# Mutating a nanobody against a YecA family protein

The target was a YecA family protein from a Gammaproteobacteria bacterium, and the sequence used may be just one domain of it.

Target sequence: MKRQRYGDYHCSQRGFILQDTLSFNHHELEQKLHAADAEGGASEAQGLLAGIICAGGKSEPALWLAHLLGENTLSAAANEISEQLTSLHTDILRQFNDDAFGFNLILPDDDTPLSARTEALSQWCGGFLYGLALGGIREDAEMPANVSEVMKDFYEISHARFAYETTDDADEAAYMEIAEYVRMSVLLLHEELQPLSTSTRLQ

The site was largely helical. It included Thr118 and Leu121, a stretch from Glu149 to His159, a loop from Ala160 to Ala163, and another helical stretch from Ala170 to Tyr181, mixing nonpolar side chains with acidic ones. The binder was a 116-residue nanobody (VHH), numbered sequentially rather than by an antibody scheme.

Starting nanobody: QVQLQESGGGLVQAGGSLRLSCVASGRLSSISTRVWFRQAPGKERKFVAAILGPFTDYAESVKGRFTISRDNAKNTVHLQMNSLKPEDTAVYYCHSRDLLVSKDYWGKGTQVTVSS

Modelled complex:
């Protein structure tokens, strides 16, 4: 029996979602944020939303939209990006609850200069820490050591700048490893920071 | 096991320059921070400068005067200190955090004294 892509309901379910949500492309989101005169970029926006979600605080769309877009009269550009940011918030929550570790950072493409990629990663981490604070988790909160160490690392990355005296290929590999560290650390923080319920410590 | 060893401290007149070095004995991962701190007598240890892969950071009080750099072939990080002021007088400590193994390492420090 021949399977067709759009005719096979179970075969295309995961594929539809990936094709339809591939749109969280750094370049496209960056341009839409710019068109709406937003103060921050795409990487910072995802970081902020991820931080709010990790903190488990009440995340009202009006609050975090105001932080990302500023107070303004809404234009067609602002309305479009607001809908996309709301979709991004929902998608991050899905990614965090995905058993396959499907969360990915929104960062510039590998063809983008290293200086711009390092700036975006720095902004991502700064957005994340700000999102934690909006959700009720401050940098000075009493936390398990592994959480505190990650928050300190994100703080240091968020204040760093591109090292113009740095040379060559070792920095490319380091950037990629640091980005992977950030990605996995966000997943760790999400797991560690969820509000406790009488959740099972079942075996 | 990683050990850090600072060198290059000394006495210098205000306005002068000094170059500190910190050598790591053993292997740090490619994603290890290399950081300089300093501690004046009776004061808390304070951040000076850091490098991690393509990233650097500087304390505001040293921006434009100090430059951090590294030599990966020698596992060494340097701090070039220009336009030194008496308030730069401190013990300077090298620190590294290896992000892959979540380990921190400290050097024993080197004295820098800037005379008026």
């Amino acid at each position: 029996m021949k399977r067709q892509r759009y005719g096979d309901y179970h075969c295309s379910q995961r594929g539809f979602i990936l094709q339809d949500t591939l749109s969280f492309n750094h370049h496209e989101l960056e341009q839409k944020l710019h068109a709406a005169d937003a103060e921050g970029g795409a990487s910072e926006a995802q970081g902020l939303l991820a931080g709010i979600i990790c903190a488990g605080g009440k995340s009202e769309p009006a609050l975090w939209l105001a932080h990302l877009l500023g107070e303004n009269t809404l234009s067609a550009a602002a309305n479009e990006i607001s809908e996309q940011l709301t979709s991004l918030h929902t998608d991050i929550l899905r990614q965090f609850n995905d058993d396959a570790f499907g969360f990915n950072l929104i960062l510039p493409d590998d063809d983008t200069p290293l200086s711009a990629r390092t700036e975006a990663l720095s902004q991502w981490c700064g957005g994340f820490l700000y999102g934690l604070a909006l959700g009720g988790i401050r940098e000075d909160a009493e936390m398990p050591a592994n959480v505190s160490e990650v928050m300190k690392d994100f703080y240091e990355i968020s204040h760093a700048r591109f090292a113009y005296e740095t040379t060559d290929d070792a920095d490319e590999a380091a950037y990629m490893e640091i980005a992977e560290y950030v990605r996995m650390s966000v997943l760790l923080l999400h797991e560690e920071l969820q509000p406790l319920s009488t959740s099972t410590r079942l075996q | 096991q990683v050990q850090l060893q600072e060198s290059g401290g000394g006495l210098v007149q205000a306005g002068g320059s000094l170059r500190l070095s910190c050598v790591a004995s053993g292997r740090l991962s490619s994603i290890s921070t290399r950081v300089w701190f300093r501690q004046a007598p009776g004061k808390e240890r304070k951040f000076v400068a850091a490098i991690l892969g393509p990233f650097t950071d500087y304390a505001e009080s040293v921006k434009g005067r100090f430059t951090i750099s590294r030599d990966n072939a020698k596992n060494t990080v340097h701090l070039q200190m220009n336009s030194l002021k008496p308030e730069d007088t401190a013990v300077y400590y090298c620190h590294s955090r290896d992000l892959l193994v979540s380990k921190d390492y400290w050097g024993k420090g080197t004295q820098v004294t800037v005379s008026s």

Each candidate added one mutation to the parent, meaning the best design up to that point. All structures and changes in binding were computed from modelled interfaces, and none was measured.

## Ile31Tyr

In CDR1, Ile31 rested against the target's Glu177 and Ile178. The tyrosine candidate ranked far lower than the parent. It yielded no reliable binding arrangement, so its contacts are unknown, but a long, rigid phenol may not fit where a compact aliphatic group did.

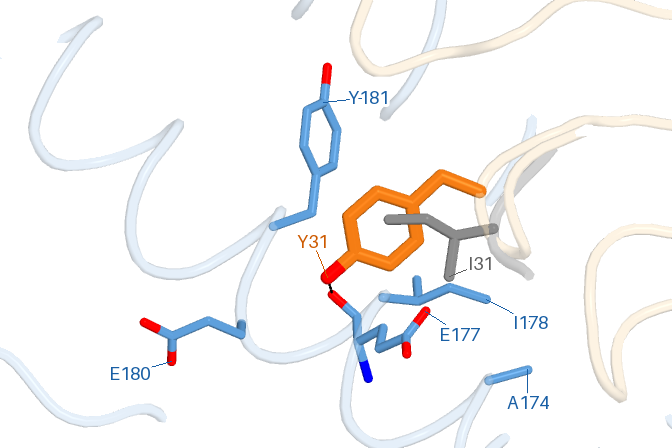
Ile31Tyr with the target's Glu177, Ile178 and Tyr181, showing the old side chain in gray, the new one in orange and target residues in blue. Here and below, any dashes link polar atoms that lie close in one sampled model; the description keeps to bonds found in a majority of the models.

## Asp98Glu

Asp98, in CDR3, had no persistent contact with the target. Lengthening it to glutamate was predicted to diminish binding sharply, and the complex could not be modelled with confidence. Target contacts do not explain this; the aspartate may help shape its own loop.

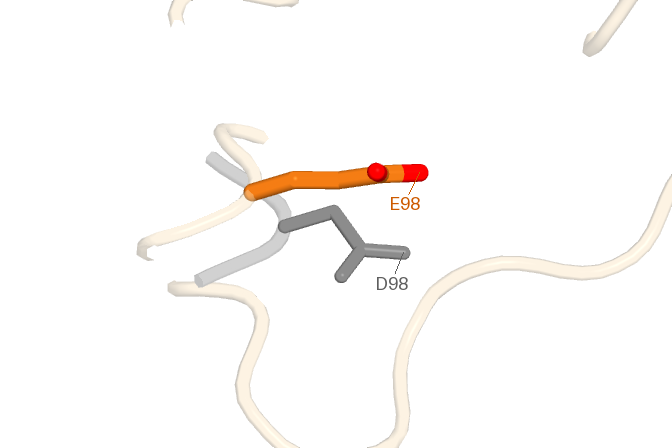
Asp98Glu, with no target residue close enough to be drawn.

## Leu52Met

Leu52 of CDR2 lay against the target's Ile178. With methionine there, the candidate fell far below the parent, and its placement was uncertain. Both residues are hydrophobic, so leucine's branched, less flexible shape may have been what mattered.

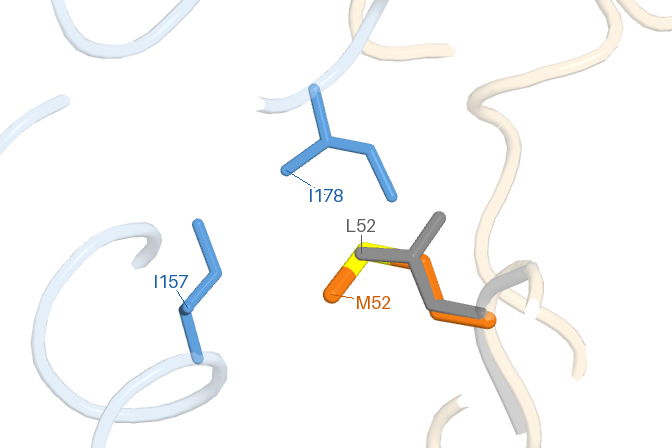
Leu52Met beside the target's Ile157 and Ile178.

## Phe55Gly

The ring of Phe55, in CDR2, nestled among the target's Thr118, Leu121, Ile157, Ala160 and Ile178. Replacing it with glycine was predicted to diminish binding. The nanobody adopted a different orientation, with Gly55 only grazing the target's Met184. The ring had probably anchored the original arrangement in that mostly nonpolar pocket.

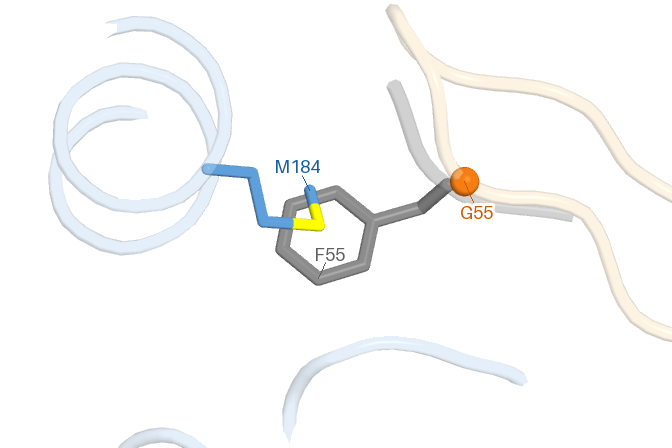
Phe55Gly near the target's Met184, with the old binder laid onto the new pose.

## Leu99Phe

CDR3's Leu99 touched the target's Asp153 and Tyr181. A change to phenylalanine ranked much lower and gave no trustworthy model of the complex. An aromatic ring might seem a good partner for Tyr181, but it may have needed more room than this spot offered.

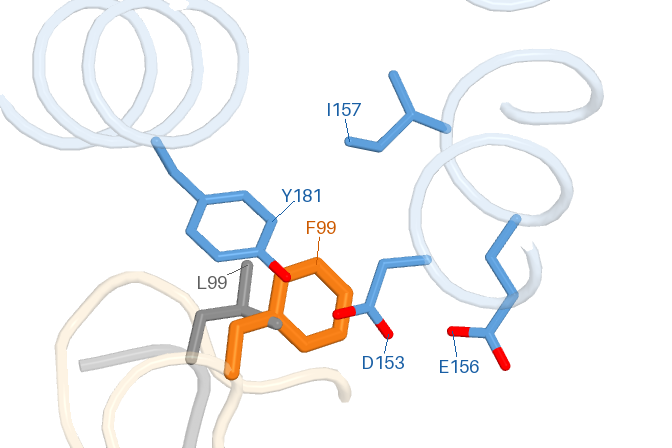
Leu99Phe with the target's Asp153, Glu156, Ile157 and Tyr181.

## Ser102Thr

Further along CDR3, Ser102 just brushed the target's Glu149. Threonine left the ranking essentially unchanged, and the parent was retained. Thr102 made no lasting contact, which suggests a peripheral position where an extra methyl group mattered little.

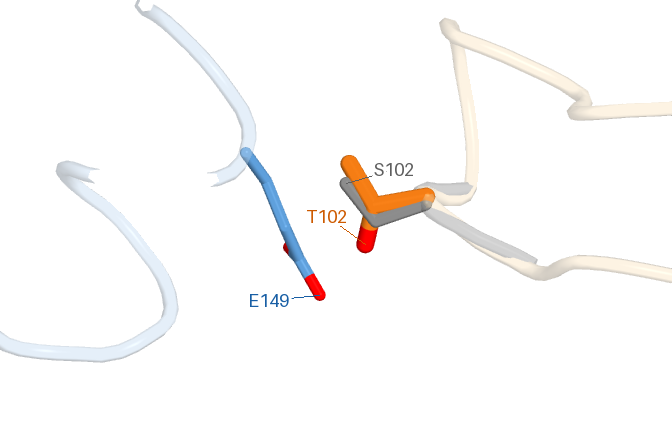
Ser102Thr near the target's Glu149.

## Thr56Ile

Thr56, in CDR2, formed a backbone-to-backbone hydrogen bond with the target's Arg161 and leaned on Ala163. Isoleucine was predicted to boost binding greatly, and this candidate became the parent.

Ile56 kept the same partners, so no new contact explains the gain. Both residues branch at the beta carbon, which favors an extended backbone. Isoleucine may have preserved that geometry while offering Ala163 a more nonpolar surface.

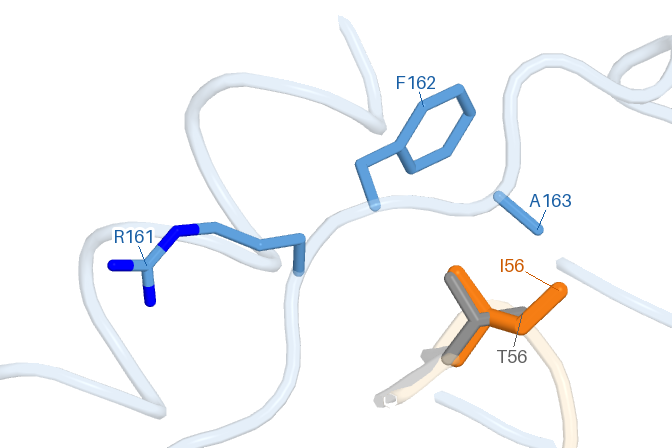
Thr56Ile alongside the target's Arg161, Phe162 and Ala163.

## Pro54Val

In the Ile56 parent, CDR2's Pro54 contacted the target's Leu114 and Phe162, and its backbone hydrogen-bonded to that of Ala163. The valine candidate ranked lower. It docked differently, with Val54 against the target's Asn146, Glu149 and Val150. Proline restricts backbone rotation and may have held CDR2 in a shape suited to the target's loop.

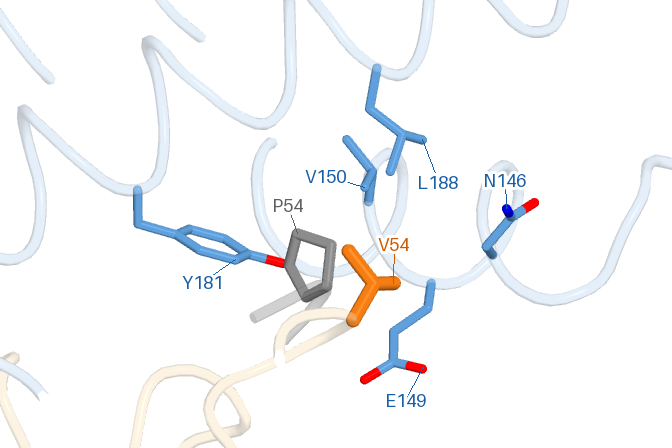
Pro54Val with the target's Asn146, Glu149 and Val150, the old binder laid onto the new pose.

## Asp57Gly

Asp57 of CDR2 sat against the target's Ala160. Predicted binding dropped steeply when it became glycine. The nanobody shifted, Gly57 found no consistent partner, and Pro54 lost its backbone hydrogen bond to the target's Ala163. Losing the aspartate may have unsettled the neighboring stretch of CDR2.

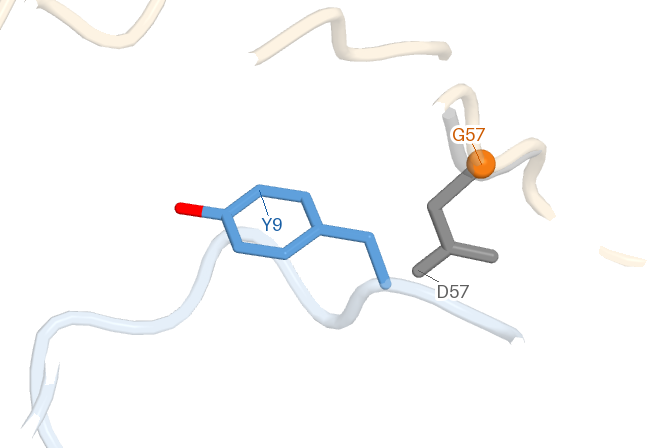
Asp57Gly with the target's Tyr9, the old binder laid onto the new pose.

## Asp57Asn

Here the same Asp57, next to the target's Ala160, became asparagine, which is similar in size but neutral. This candidate also ranked far lower, with no dependable binding arrangement. Together, the two mutations suggest that the carboxylate itself mattered, although contact with an alanine does not reveal why.

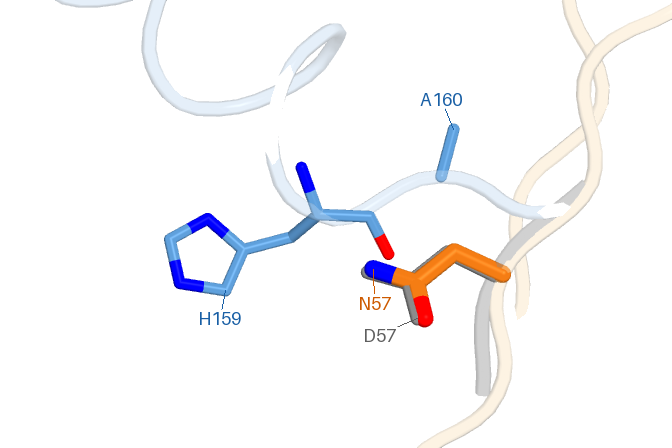
Asp57Asn beside the target's His159 and Ala160.

## Arg97Asn

From CDR3, Arg97 lay along the target's Glu149 and Asp153 and formed salt bridges with them. Asparagine was predicted to diminish binding severely. Asn97 managed a hydrogen bond to Asp153, while Ile31 gained contact with the target's Tyr181 and Pro54 with Thr118. These additions apparently could not replace a long, positive side chain facing an acidic surface.

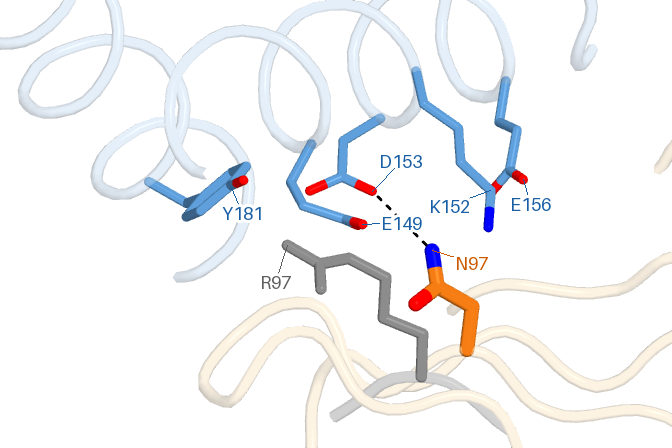
Arg97Asn with the target's Glu149, Lys152, Asp153 and Glu156.

## Phe55Tyr in the Ile56 parent

This mutation added a hydroxyl to Phe55, which still occupied the target's pocket of Thr118, Leu121, Ile157, Ala160 and Ile178. The candidate ranked below the parent.

Tyr55 hydrogen-bonded to the backbone of Thr118 but no longer touched Leu121. Elsewhere, Pro54 gained contact with Thr118, and the nanobody's Lys63 came close to the target's like-charged Arg161. The new bond may only have offset the cost of burying a hydroxyl, with charge repulsion possibly tipping the balance.

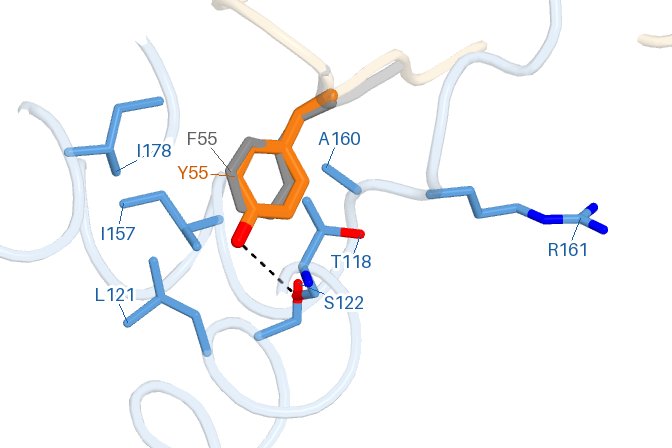
Phe55Tyr in the Ile56 parent, among the target's Thr118, Leu121, Ile157, Ala160 and Ile178.

## Ile56Trp

Ile56 held the backbone hydrogen bond to the target's Arg161 and the contact with Ala163. Tryptophan sent the candidate far down the ranking. The nanobody moved, leaving Trp56 without a stable contact, and Pro54, Asp57 and Arg97 lost their packing against the target's Phe162, Ala160 and Glu149, respectively. Hydrophobicity alone was evidently insufficient: the bulky indole probably disrupted a backbone pairing that threonine and isoleucine allowed.

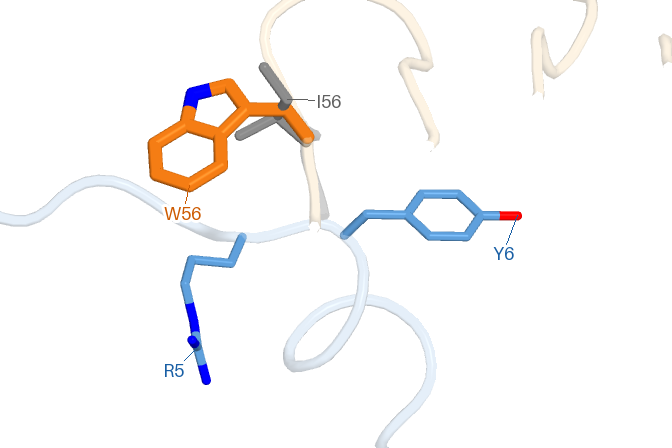
Ile56Trp with the target's Arg5 and Tyr6, the old binder laid onto the new pose.

## Thr33Arg

Thr33, in CDR1, made only glancing contact with the target's Glu156. Arginine was predicted to boost binding, and the candidate carrying both Arg33 and Ile56 became the parent.

Arg33 lay against Glu156 and formed a salt bridge with it, although Arg97 lost its packing against the target's Glu149. The likely benefit was reach combined with charge, engaging a carboxylate that the short, neutral threonine had left largely unused.

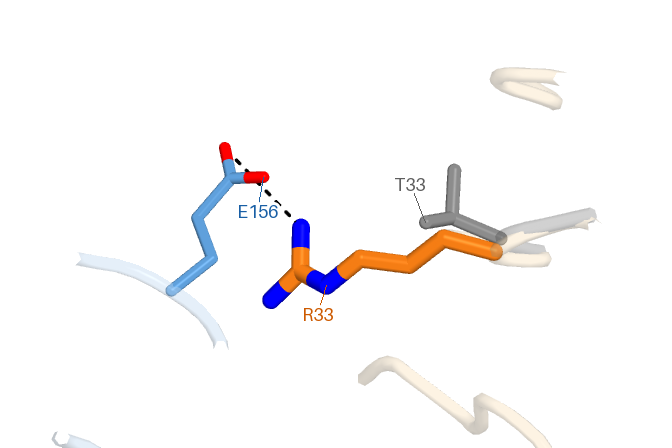
Thr33Arg next to the target's Glu156.

## Gly53Asp

Gly53 of CDR2 skimmed the target's Asp171 and Ala174. Introducing aspartate gave a much lower rank. Asp53 placed a negative charge near Asp171, and the salt bridge between that residue and the nanobody's framework Arg70 disappeared. Leu99 also lost contact with the target's Asp153, while Arg97 regained its packing against Glu149. Repulsion was the likely cause, perhaps compounded by crowding where there had been no side chain.

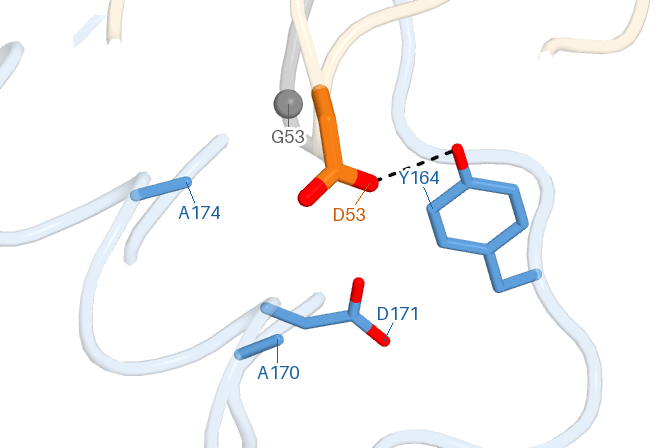
Gly53Asp with the target's Tyr164, Ala170, Asp171 and Ala174.

## Phe55Tyr in the Arg33, Ile56 parent

Phe55, with its contacts to the target's Thr118, Leu121, Ile157, Ala160 and Ile178 intact, was changed to tyrosine in the newer parent. The candidate ranked about level with it and was not carried forward.

Tyr55 again hydrogen-bonded to the backbone of Thr118 and gave up Leu121, while Pro54 lost a contact with the target's Tyr175. This time Lys63 made no new approach to Arg161, which may account for the milder result. In neither background did the extra hydrogen bond bring a predicted gain.

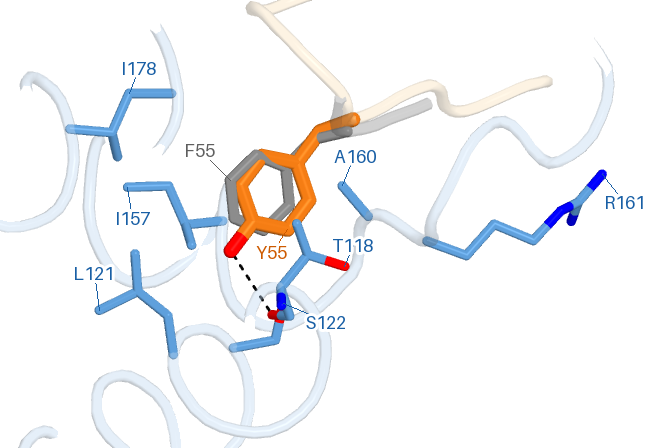
Phe55Tyr in the Arg33, Ile56 parent, with the target's Thr118, Leu121, Ser122, Ile157 and Ile178.

## Arg33Tyr

Arg33 lay against the target's Glu156 and paired with its charge. Swapping it for tyrosine was predicted to diminish binding. Tyr33 still touched Glu156 and hydrogen-bonded to the target's backbone at Asp153 and Ile157, but the salt bridge was gone, as was Pro54's contact with Tyr175. Since neutral residues both short and long ranked below arginine, its charge probably mattered more than its size.

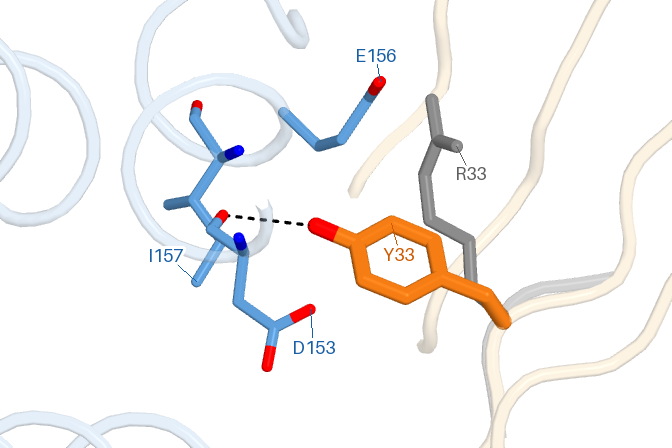
Arg33Tyr with the target's Asp153, Glu156 and Ile157.

## The resulting design

The best design carried Thr56Ile and Thr33Arg. It ranked far higher than the starting nanobody, and its interface was modelled with confidence.

Final nanobody: QVQLQESGGGLVQAGGSLRLSCVASGRLSSISRRVWFRQAPGKERKFVAAILGPFIDYAESVKGRFTISRDNAKNTVHLQMNSLKPEDTAVYYCHSRDLLVSKDYWGKGTQVTVSS

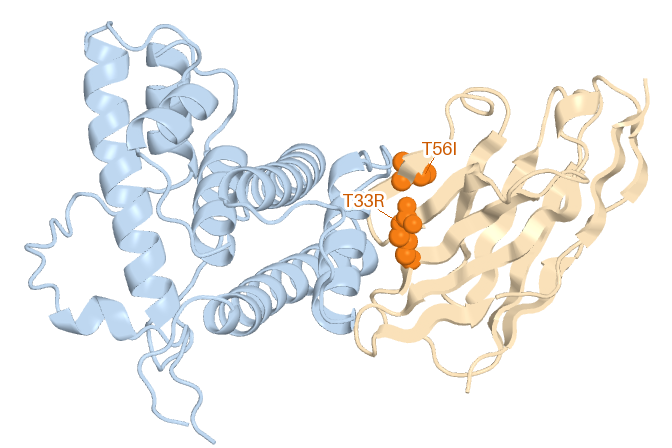
The whole final complex, with the target in pale blue, the nanobody in pale orange and the side chains of Arg33 and Ile56 as orange spheres.

## What the predictions favored at this site

The predictions favored a CDR2 that filled the target's nonpolar pocket and paired backbones with the adjacent loop. That meant phenylalanine at nanobody position 55, proline at 54 and the beta-branched, nonpolar isoleucine at 56, supported by Leu52, Gly53 and Asp57.

Facing the target's acidic residues, they favored long, positive side chains: Arg33 for Glu156 and Arg97 for Asp153. Compact aliphatic residues suited the other contacts, with Ile31 against the target's Ile178 and Leu99 against Tyr181. The nanobody's Arg70 and Ser30 also engaged Asp171 and Glu177, respectively, but were never mutated.

The predictions argued against aromatic rings at nanobody positions 31, 56 and 99, a negative charge near the target's Asp171, and trading salt bridges for neutral hydrogen bonds. Even conservative mutations at nanobody positions 52, 57 and 98 ranked far lower, so those residues were best left in place.